# Side-chain preferences of a minibinder against an HMG box protein

The binder covered a largely helical surface of an HMG box domain-containing protein from Diversispora epigaea, where basic side chains lay among exposed tyrosines and a small aliphatic patch.

Target sequence: MNSFDTLLANINRNNIHPPPEIEEVLNFFNSKKPMRDYNRCHTYKIFRYSVAKECKRIGEFNAILIGRTTNHLWNTSTSQEKAEYFNLAQRLYKKNKIYPTRRSSERKSITTVI

Starting minibinder, 77 residues in four helices: MSEEEIERIAERLIERYRPYLKNPDAEDVMDFASDVYKEAKGEITFDEAIEIALQYLGPYIGKNYEEILRQYRKARQ

Here is the predicted structure of the unmutated complex.
């Protein structure tokens, strides 16, 4: 059995859906150094946060495996589950904590969400 | 998907990422891969998008490259 199948079998979807509270996500992103000024993947990054948290609870810390798992779980999420993460991303964007706008520059391509 | 179409996508994304390419790590590779995957609109697999990300980010990764490859190889087991 490969690592992906093992990890996926152990994931508890109830720890991923519904999304975490906005304050938890804000605290996480505010505690990290800015990884990138480009924020095209706000919904993806929030969803990956939830998947990574569950993977780490299981003992898996490989970022590439977590990313593969994130993509799989997103693609198999229901429309309602996806909508809840989009809603959270939108609320975070309005709060200005992980929004794309840099004080020194603006880019027209920053509006795309996964 | 043709190799030329992949190249156009990857080069466009590199230009958008270029000001921010400061020692990319595995999470940066996965961010880039997800962008490639989305732009390819289902014409490639997610694993193929990861390979493209490793290829096009490779020149920028520097000292992190061996660790990222180790994670990549392990993720495929």

All structures were modelled, and every statement about binding rests on a computed assessment of the interface, not on measurement. Each variant was made from the best design so far and compared with it. Swaps always refer to the binder.

## The patch around target I64 and the flank at R36

Q71S shortened a helix 4 glutamine that rested against target N62 and hydrogen-bonded to N62 and the A63 backbone. The variant was predicted to bind far worse. No reliable pose emerged, although serine may have been too short to cover N62.

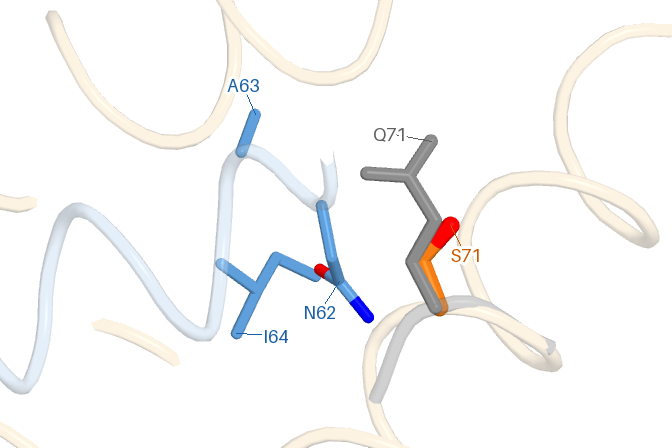
Q71S near target N62, A63 and I64, with the old side chain gray, the new one orange and target residues blue. Only one of the repeated predictions is pictured each time, with dashes for its possible hydrogen bonds; the text counts only contacts that most of the models share.

A26L+Y72M replaced a helix 2 alanine that grazed target A63 and I64, and a helix 4 tyrosine lying against I64. The pair was computed to be strongly unfavorable. The binder could not be placed confidently, leaving crowding by leucine and loss of the aromatic ring as unseparated possibilities.

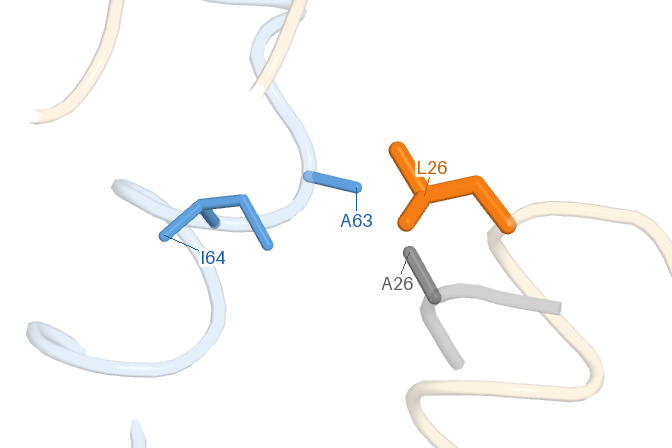
A26L beside target A63 and I64.

A26E+F46E put glutamates at the same alanine and at a helix 3 phenylalanine that leaned on target R68 and N71. Predicted affinity decreased sharply. The pose was uncertain, but charges may have been costly in these partly covered sites.

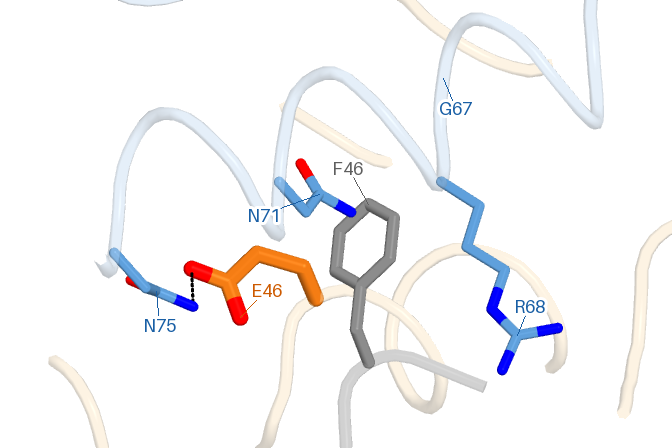
F46E with target G67, R68, N71 and N75.

Y20N+L21A changed a helix 1 tyrosine touching target R36 and a loop leucine with no lasting target contact. This was predicted to be very damaging. Without a dependable pose, lost contact could not be distinguished from a disturbed binder fold.

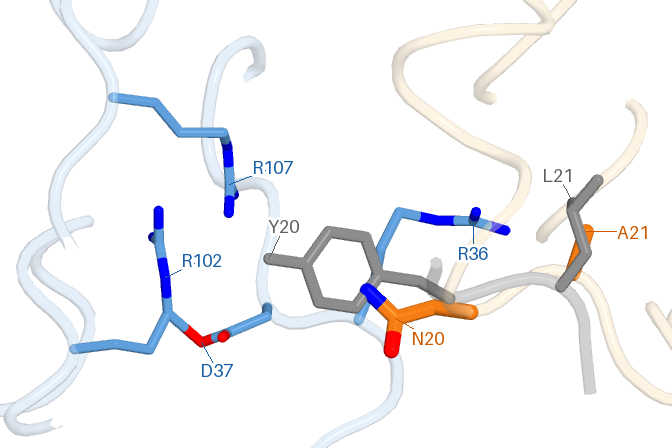
Y20N+L21A laid onto the earlier pose, near target R36, D37, R102 and R107.

## Helix 4 and the surroundings of target R68

A26S+K74F altered two marginal contacts, those of binder A26 with target A63 and I64 and of binder K74, in helix 4, with target S3 and N62. Predicted affinity was about the same, and the starting design was retained. The phenylalanine settled against target S3 and salt bridges formed to target K33, while binder Q71 lost its hydrogen bond to target A63.

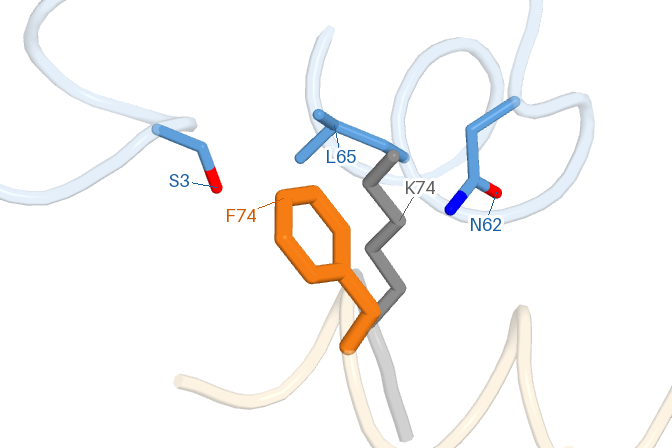
K74F near target S3, N62 and L65.

G42E+R76M replaced a loop glycine and a helix 4 arginine, neither in steady contact with the target. The variant was predicted to bind far better and became the best design so far. Binder M76 packed against target R68, binder D28 paired with target K33, and the new glutamate found no stable partner. Methionine plausibly removed a repelling charge while covering the arginine's aliphatic stem, but neither swap was tested alone.

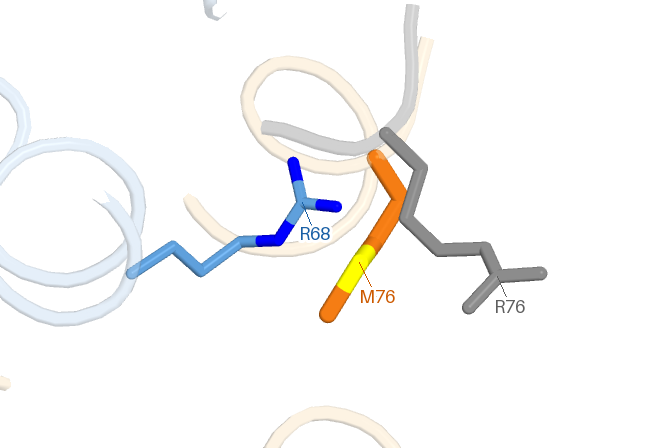
R76M beside target R68.

Y72D exchanged the tyrosine lying on target I64 for aspartate. It was expected to hurt greatly. The aspartate still touched I64 and formed a salt bridge with target R68, but the binder shifted, separating its F46, I50 and Q71 from target R68, I64 and N62, respectively. The ion pair apparently could not repay that lost packing.

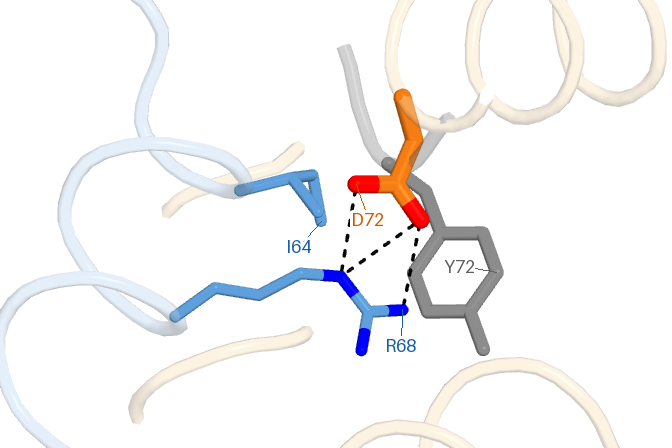
Y72D with target I64 and R68, the old binder laid onto the new pose.

## Helix 2 and the face around target Y44

M30F+Q71A changed a helix 2 methionine contacting target I64 and G67, together with the glutamine on target N62. A large decrease in affinity was predicted. The phenylalanine reached target Y44, R48, G67 and T70, but the alanine kept only the backbone hydrogen bond to N62, and binder I50 left target R68. Either the ring's bulk or the uncovering of N62 could have been responsible.

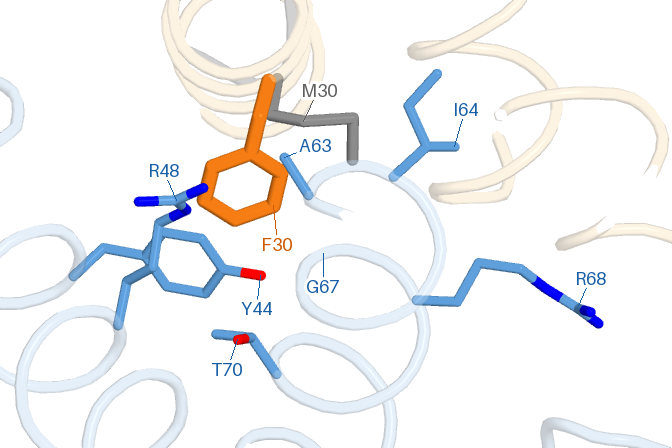
M30F among target Y44, R48, I64, G67 and T70.

M30E+S34T replaced that methionine and a helix 2 serine resting on target Y44. The pair was computed to be favorable and was carried forward. Binder E30 formed a salt bridge with target R48, while binder T34 hydrogen-bonded to R48 and stayed on Y44. Binder Y37 also engaged target N71. Polar partners probably suited the arginine, though the swaps' separate shares were unknown.

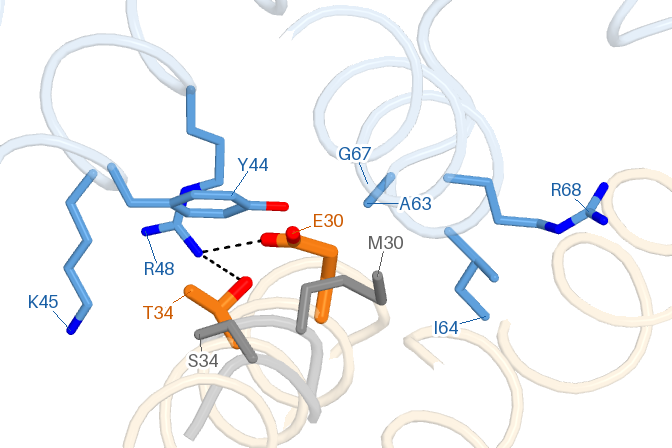
M30E+S34T with target Y44, K45, R48, A63 and G67.

K38I put isoleucine in place of a helix 2 lysine touching target Y44. Predicted affinity increased, and the swap joined the best design so far. The isoleucine nestled against target H42, Y44 and K45, while binder L13, D35 and E39 gained contacts with target Y38. A branched, uncharged side chain likely fitted here without repelling target K45.

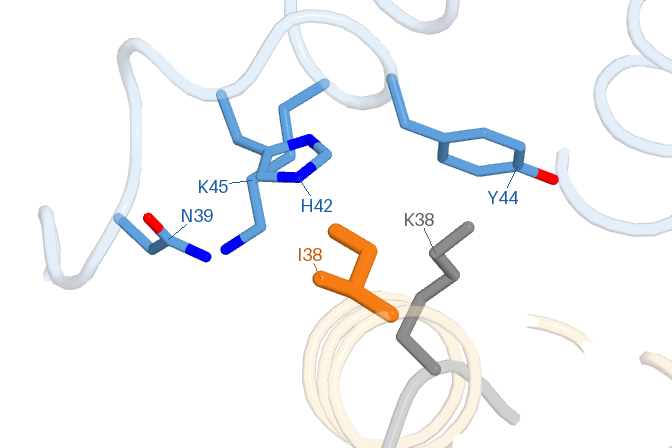
K38I near target N39, H42, Y44 and K45.

## The edge at target N62 and the target N-terminus

D28T+Q71Y changed a helix 2 aspartate, by then paired with target R36, and the glutamine on target N62. The swaps were predicted to be tolerated, without gain, and were not kept. Threonine only brushed R36, while tyrosine preserved the packing and backbone hydrogen bond at N62 but not the bond to target A63. Set beside the serine and alanine variants, this suggested that covering N62 mattered more than bonding to A63.

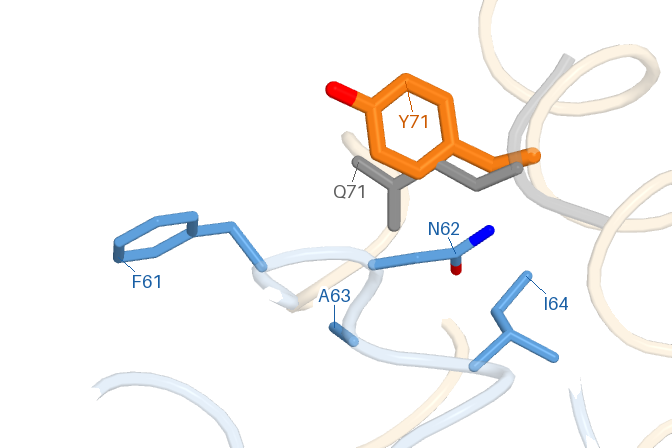
Q71Y with target F61, N62, A63 and I64.

Y20I+A75F replaced the tyrosine now lying on target M35 and a helix 4 alanine that sat on target I64 and L65, with a backbone hydrogen bond to R68. The variant was predicted to bind worse. Both positions kept their contacts, and phenylalanine added target S3 and N62, but binder Q71 lost its hold on N62 and A63. The ring may have displaced the glutamine, although it was not tested alone.

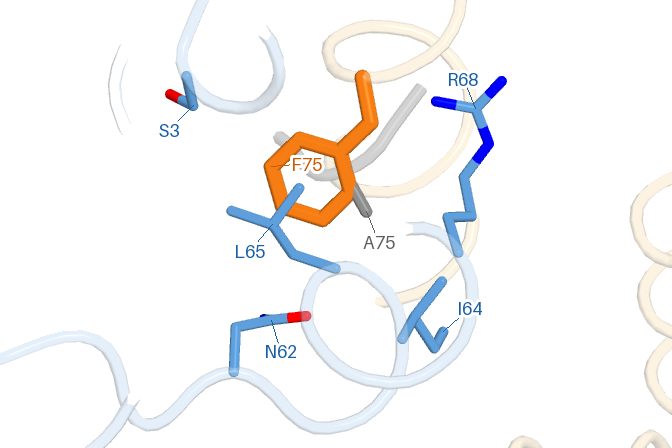
A75F among target S3, N62, I64, L65 and R68.

E42D+Q77N shortened the loop glutamate skimming target W74 and N75, and the terminal glutamine, which had a backbone hydrogen bond to target N2. Computed binding hardly changed, so neither swap was adopted. Aspartate had no steady partner, asparagine only grazed target N2 and S3, and binder D25 paired with target K33. These peripheral contacts seemed to carry little weight.

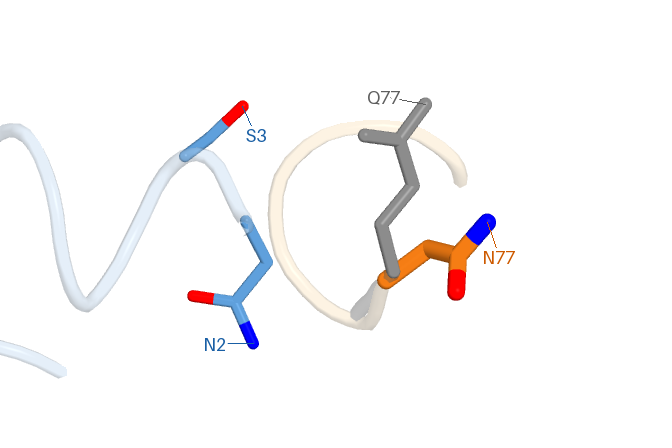
Q77N beside target N2 and S3.

## Along helix 2

T34A+I38K changed the threonine that contacted target Y44, K45 and R48 and the isoleucine on target H42, Y44 and K45. The combination was computed to be highly unfavorable. Alanine retained only Y44, giving up the R48 hydrogen bond, and lysine no longer touched K45. Binder L13, D35 and E39 also withdrew from target Y38. This mirrored the earlier K38I result, and losing the threonine may have added to the cost.

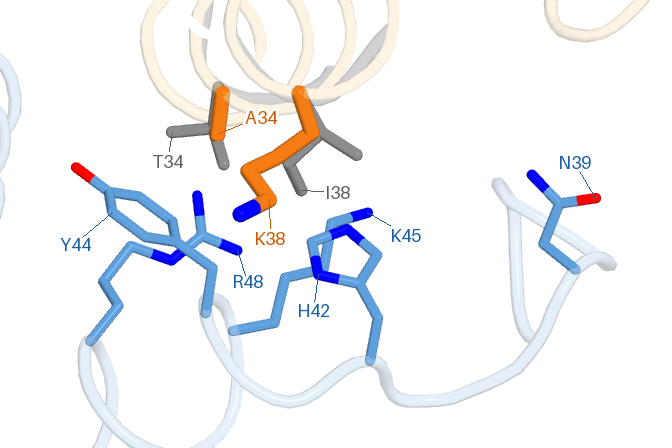
T34A+I38K with target N39, H42, Y44, K45 and R48.

E27P introduced proline early in helix 2, where glutamate lay against target A63. Predicted affinity fell steeply. Proline made no persistent target contact and the pose moved, bringing binder Y72 onto target I64 but taking binder L13, D35 and E39 off target Y38. Its constrained backbone may have changed how the helix was seated.

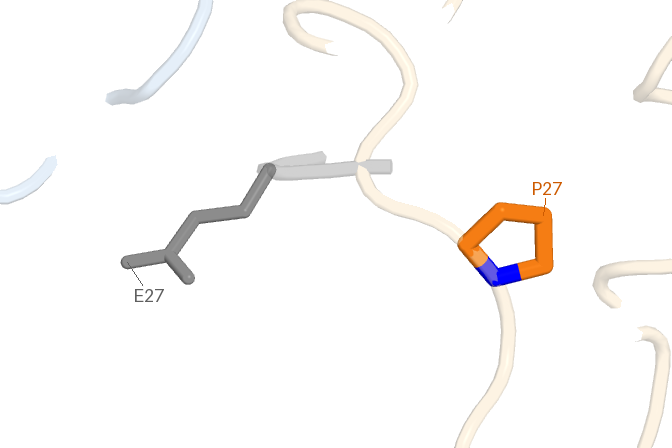
E27P, with the old binder laid onto the new pose.

## The target Y38 loop and the rim at W74

R16H+D35N altered a helix 1 arginine and a helix 2 aspartate that both touched target Y38, the latter also forming a salt bridge with target K45. The pair was expected neither to help nor to hurt and was set aside. Both new residues stayed on Y38, and asparagine hydrogen-bonded to K45, apparently an adequate substitute for the ion pair.

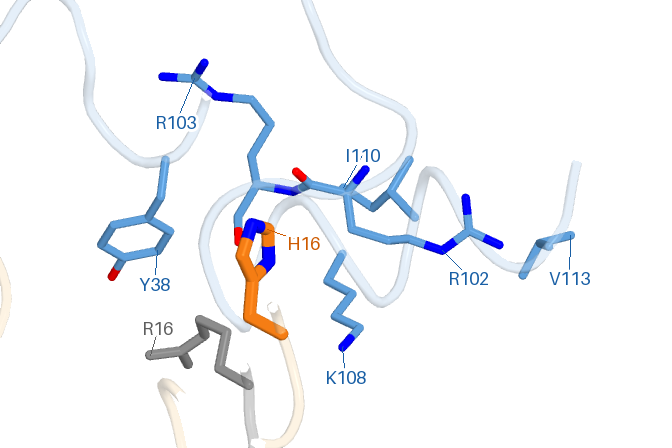
R16H near target Y38, R102, R103 and K108.

R12K+D28E exchanged a helix 1 arginine lacking any stable target contact and the aspartate paired with target R36. Modelled affinity stayed roughly level, leaving the best design so far in place. Lysine brushed target Y38 and glutamate lay on target M35, while binder D31 took over the R36 salt bridge, perhaps compensating for its loss.

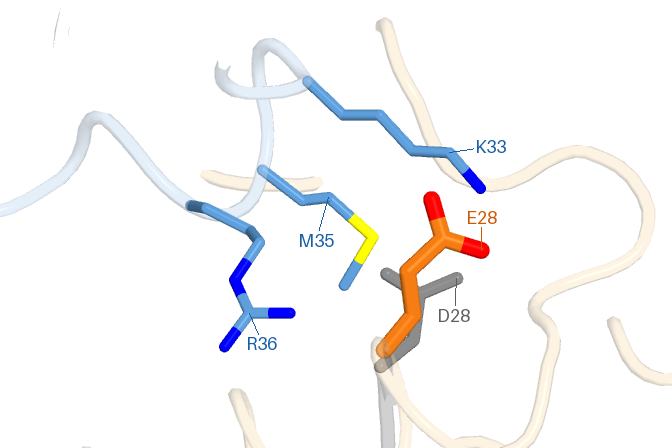
D28E with target K33, M35 and R36.

E42T replaced the loop glutamate at the fringe of target W74 and N75. It was predicted to be neutral and was not retained. Threonine made no lasting contact. As with aspartate, this implied that glutamate itself was unnecessary, though a benefit from replacing the original glycine remained possible.

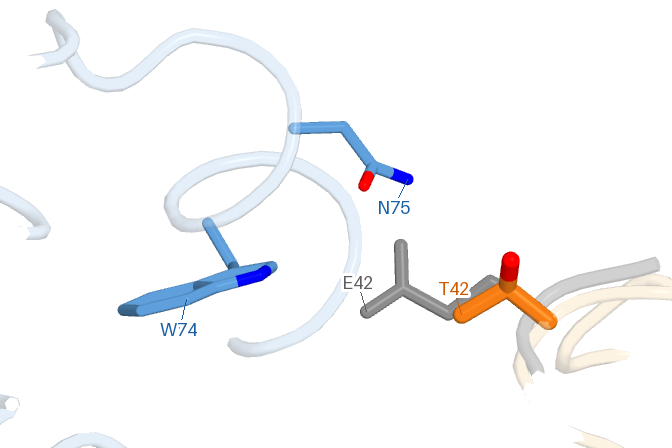
E42T near target W74 and N75.

## The interface as a whole

The best design overall carried M30E+S34T+K38I+G42E+R76M. It was predicted to bind far better than the starting design, with a confidently modelled interface.

Final sequence: MSEEEIERIAERLIERYRPYLKNPDAEDVEDFATDVYIEAKEEITFDEAIEIALQYLGPYIGKNYEEILRQYRKAMQ

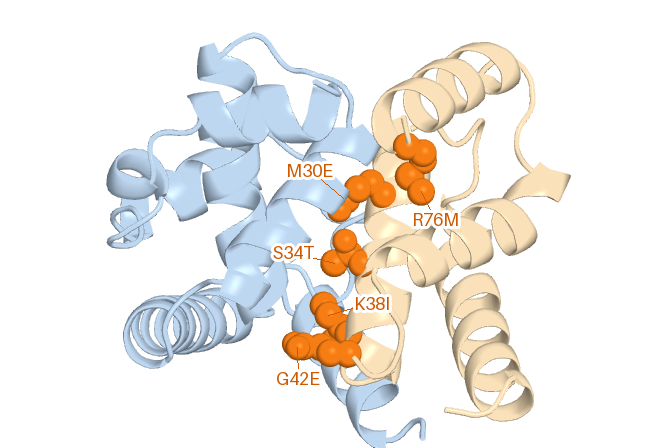
The final complex, with the target pale blue, the binder pale orange and side chains differing from the start as orange spheres.

The predictions favored a binder whose helix 2 offered acidic and hydroxyl side chains to target K45 and R48, through binder E30, D31 and T34, and a branched hydrophobic residue at binder position 38 against target H42, Y44 and K45. Around target I64 and R68, the preferred design used nonpolar F46, I50 and M76, acidic D47 and a small A75, although their individual contributions were not isolated. Binder position 71 appeared to need enough length to cover target N62, as glutamine and tyrosine did. Binder positions 12, 16, 28, 35, 42, 74 and 77 accepted the alternatives tried.

The predictions disfavored serine at binder position 71, aspartate at 72, proline at 27 and lysine at 38. Paired swaps also cautioned against phenylalanine at 30 or 75, alanine at 34, glutamate at 46, leucine or glutamate at 26, and shrinking positions 20 and 21 together. On this basic surface, added salt bridges or aromatic contacts were not expected to help when they came at the expense of existing packing.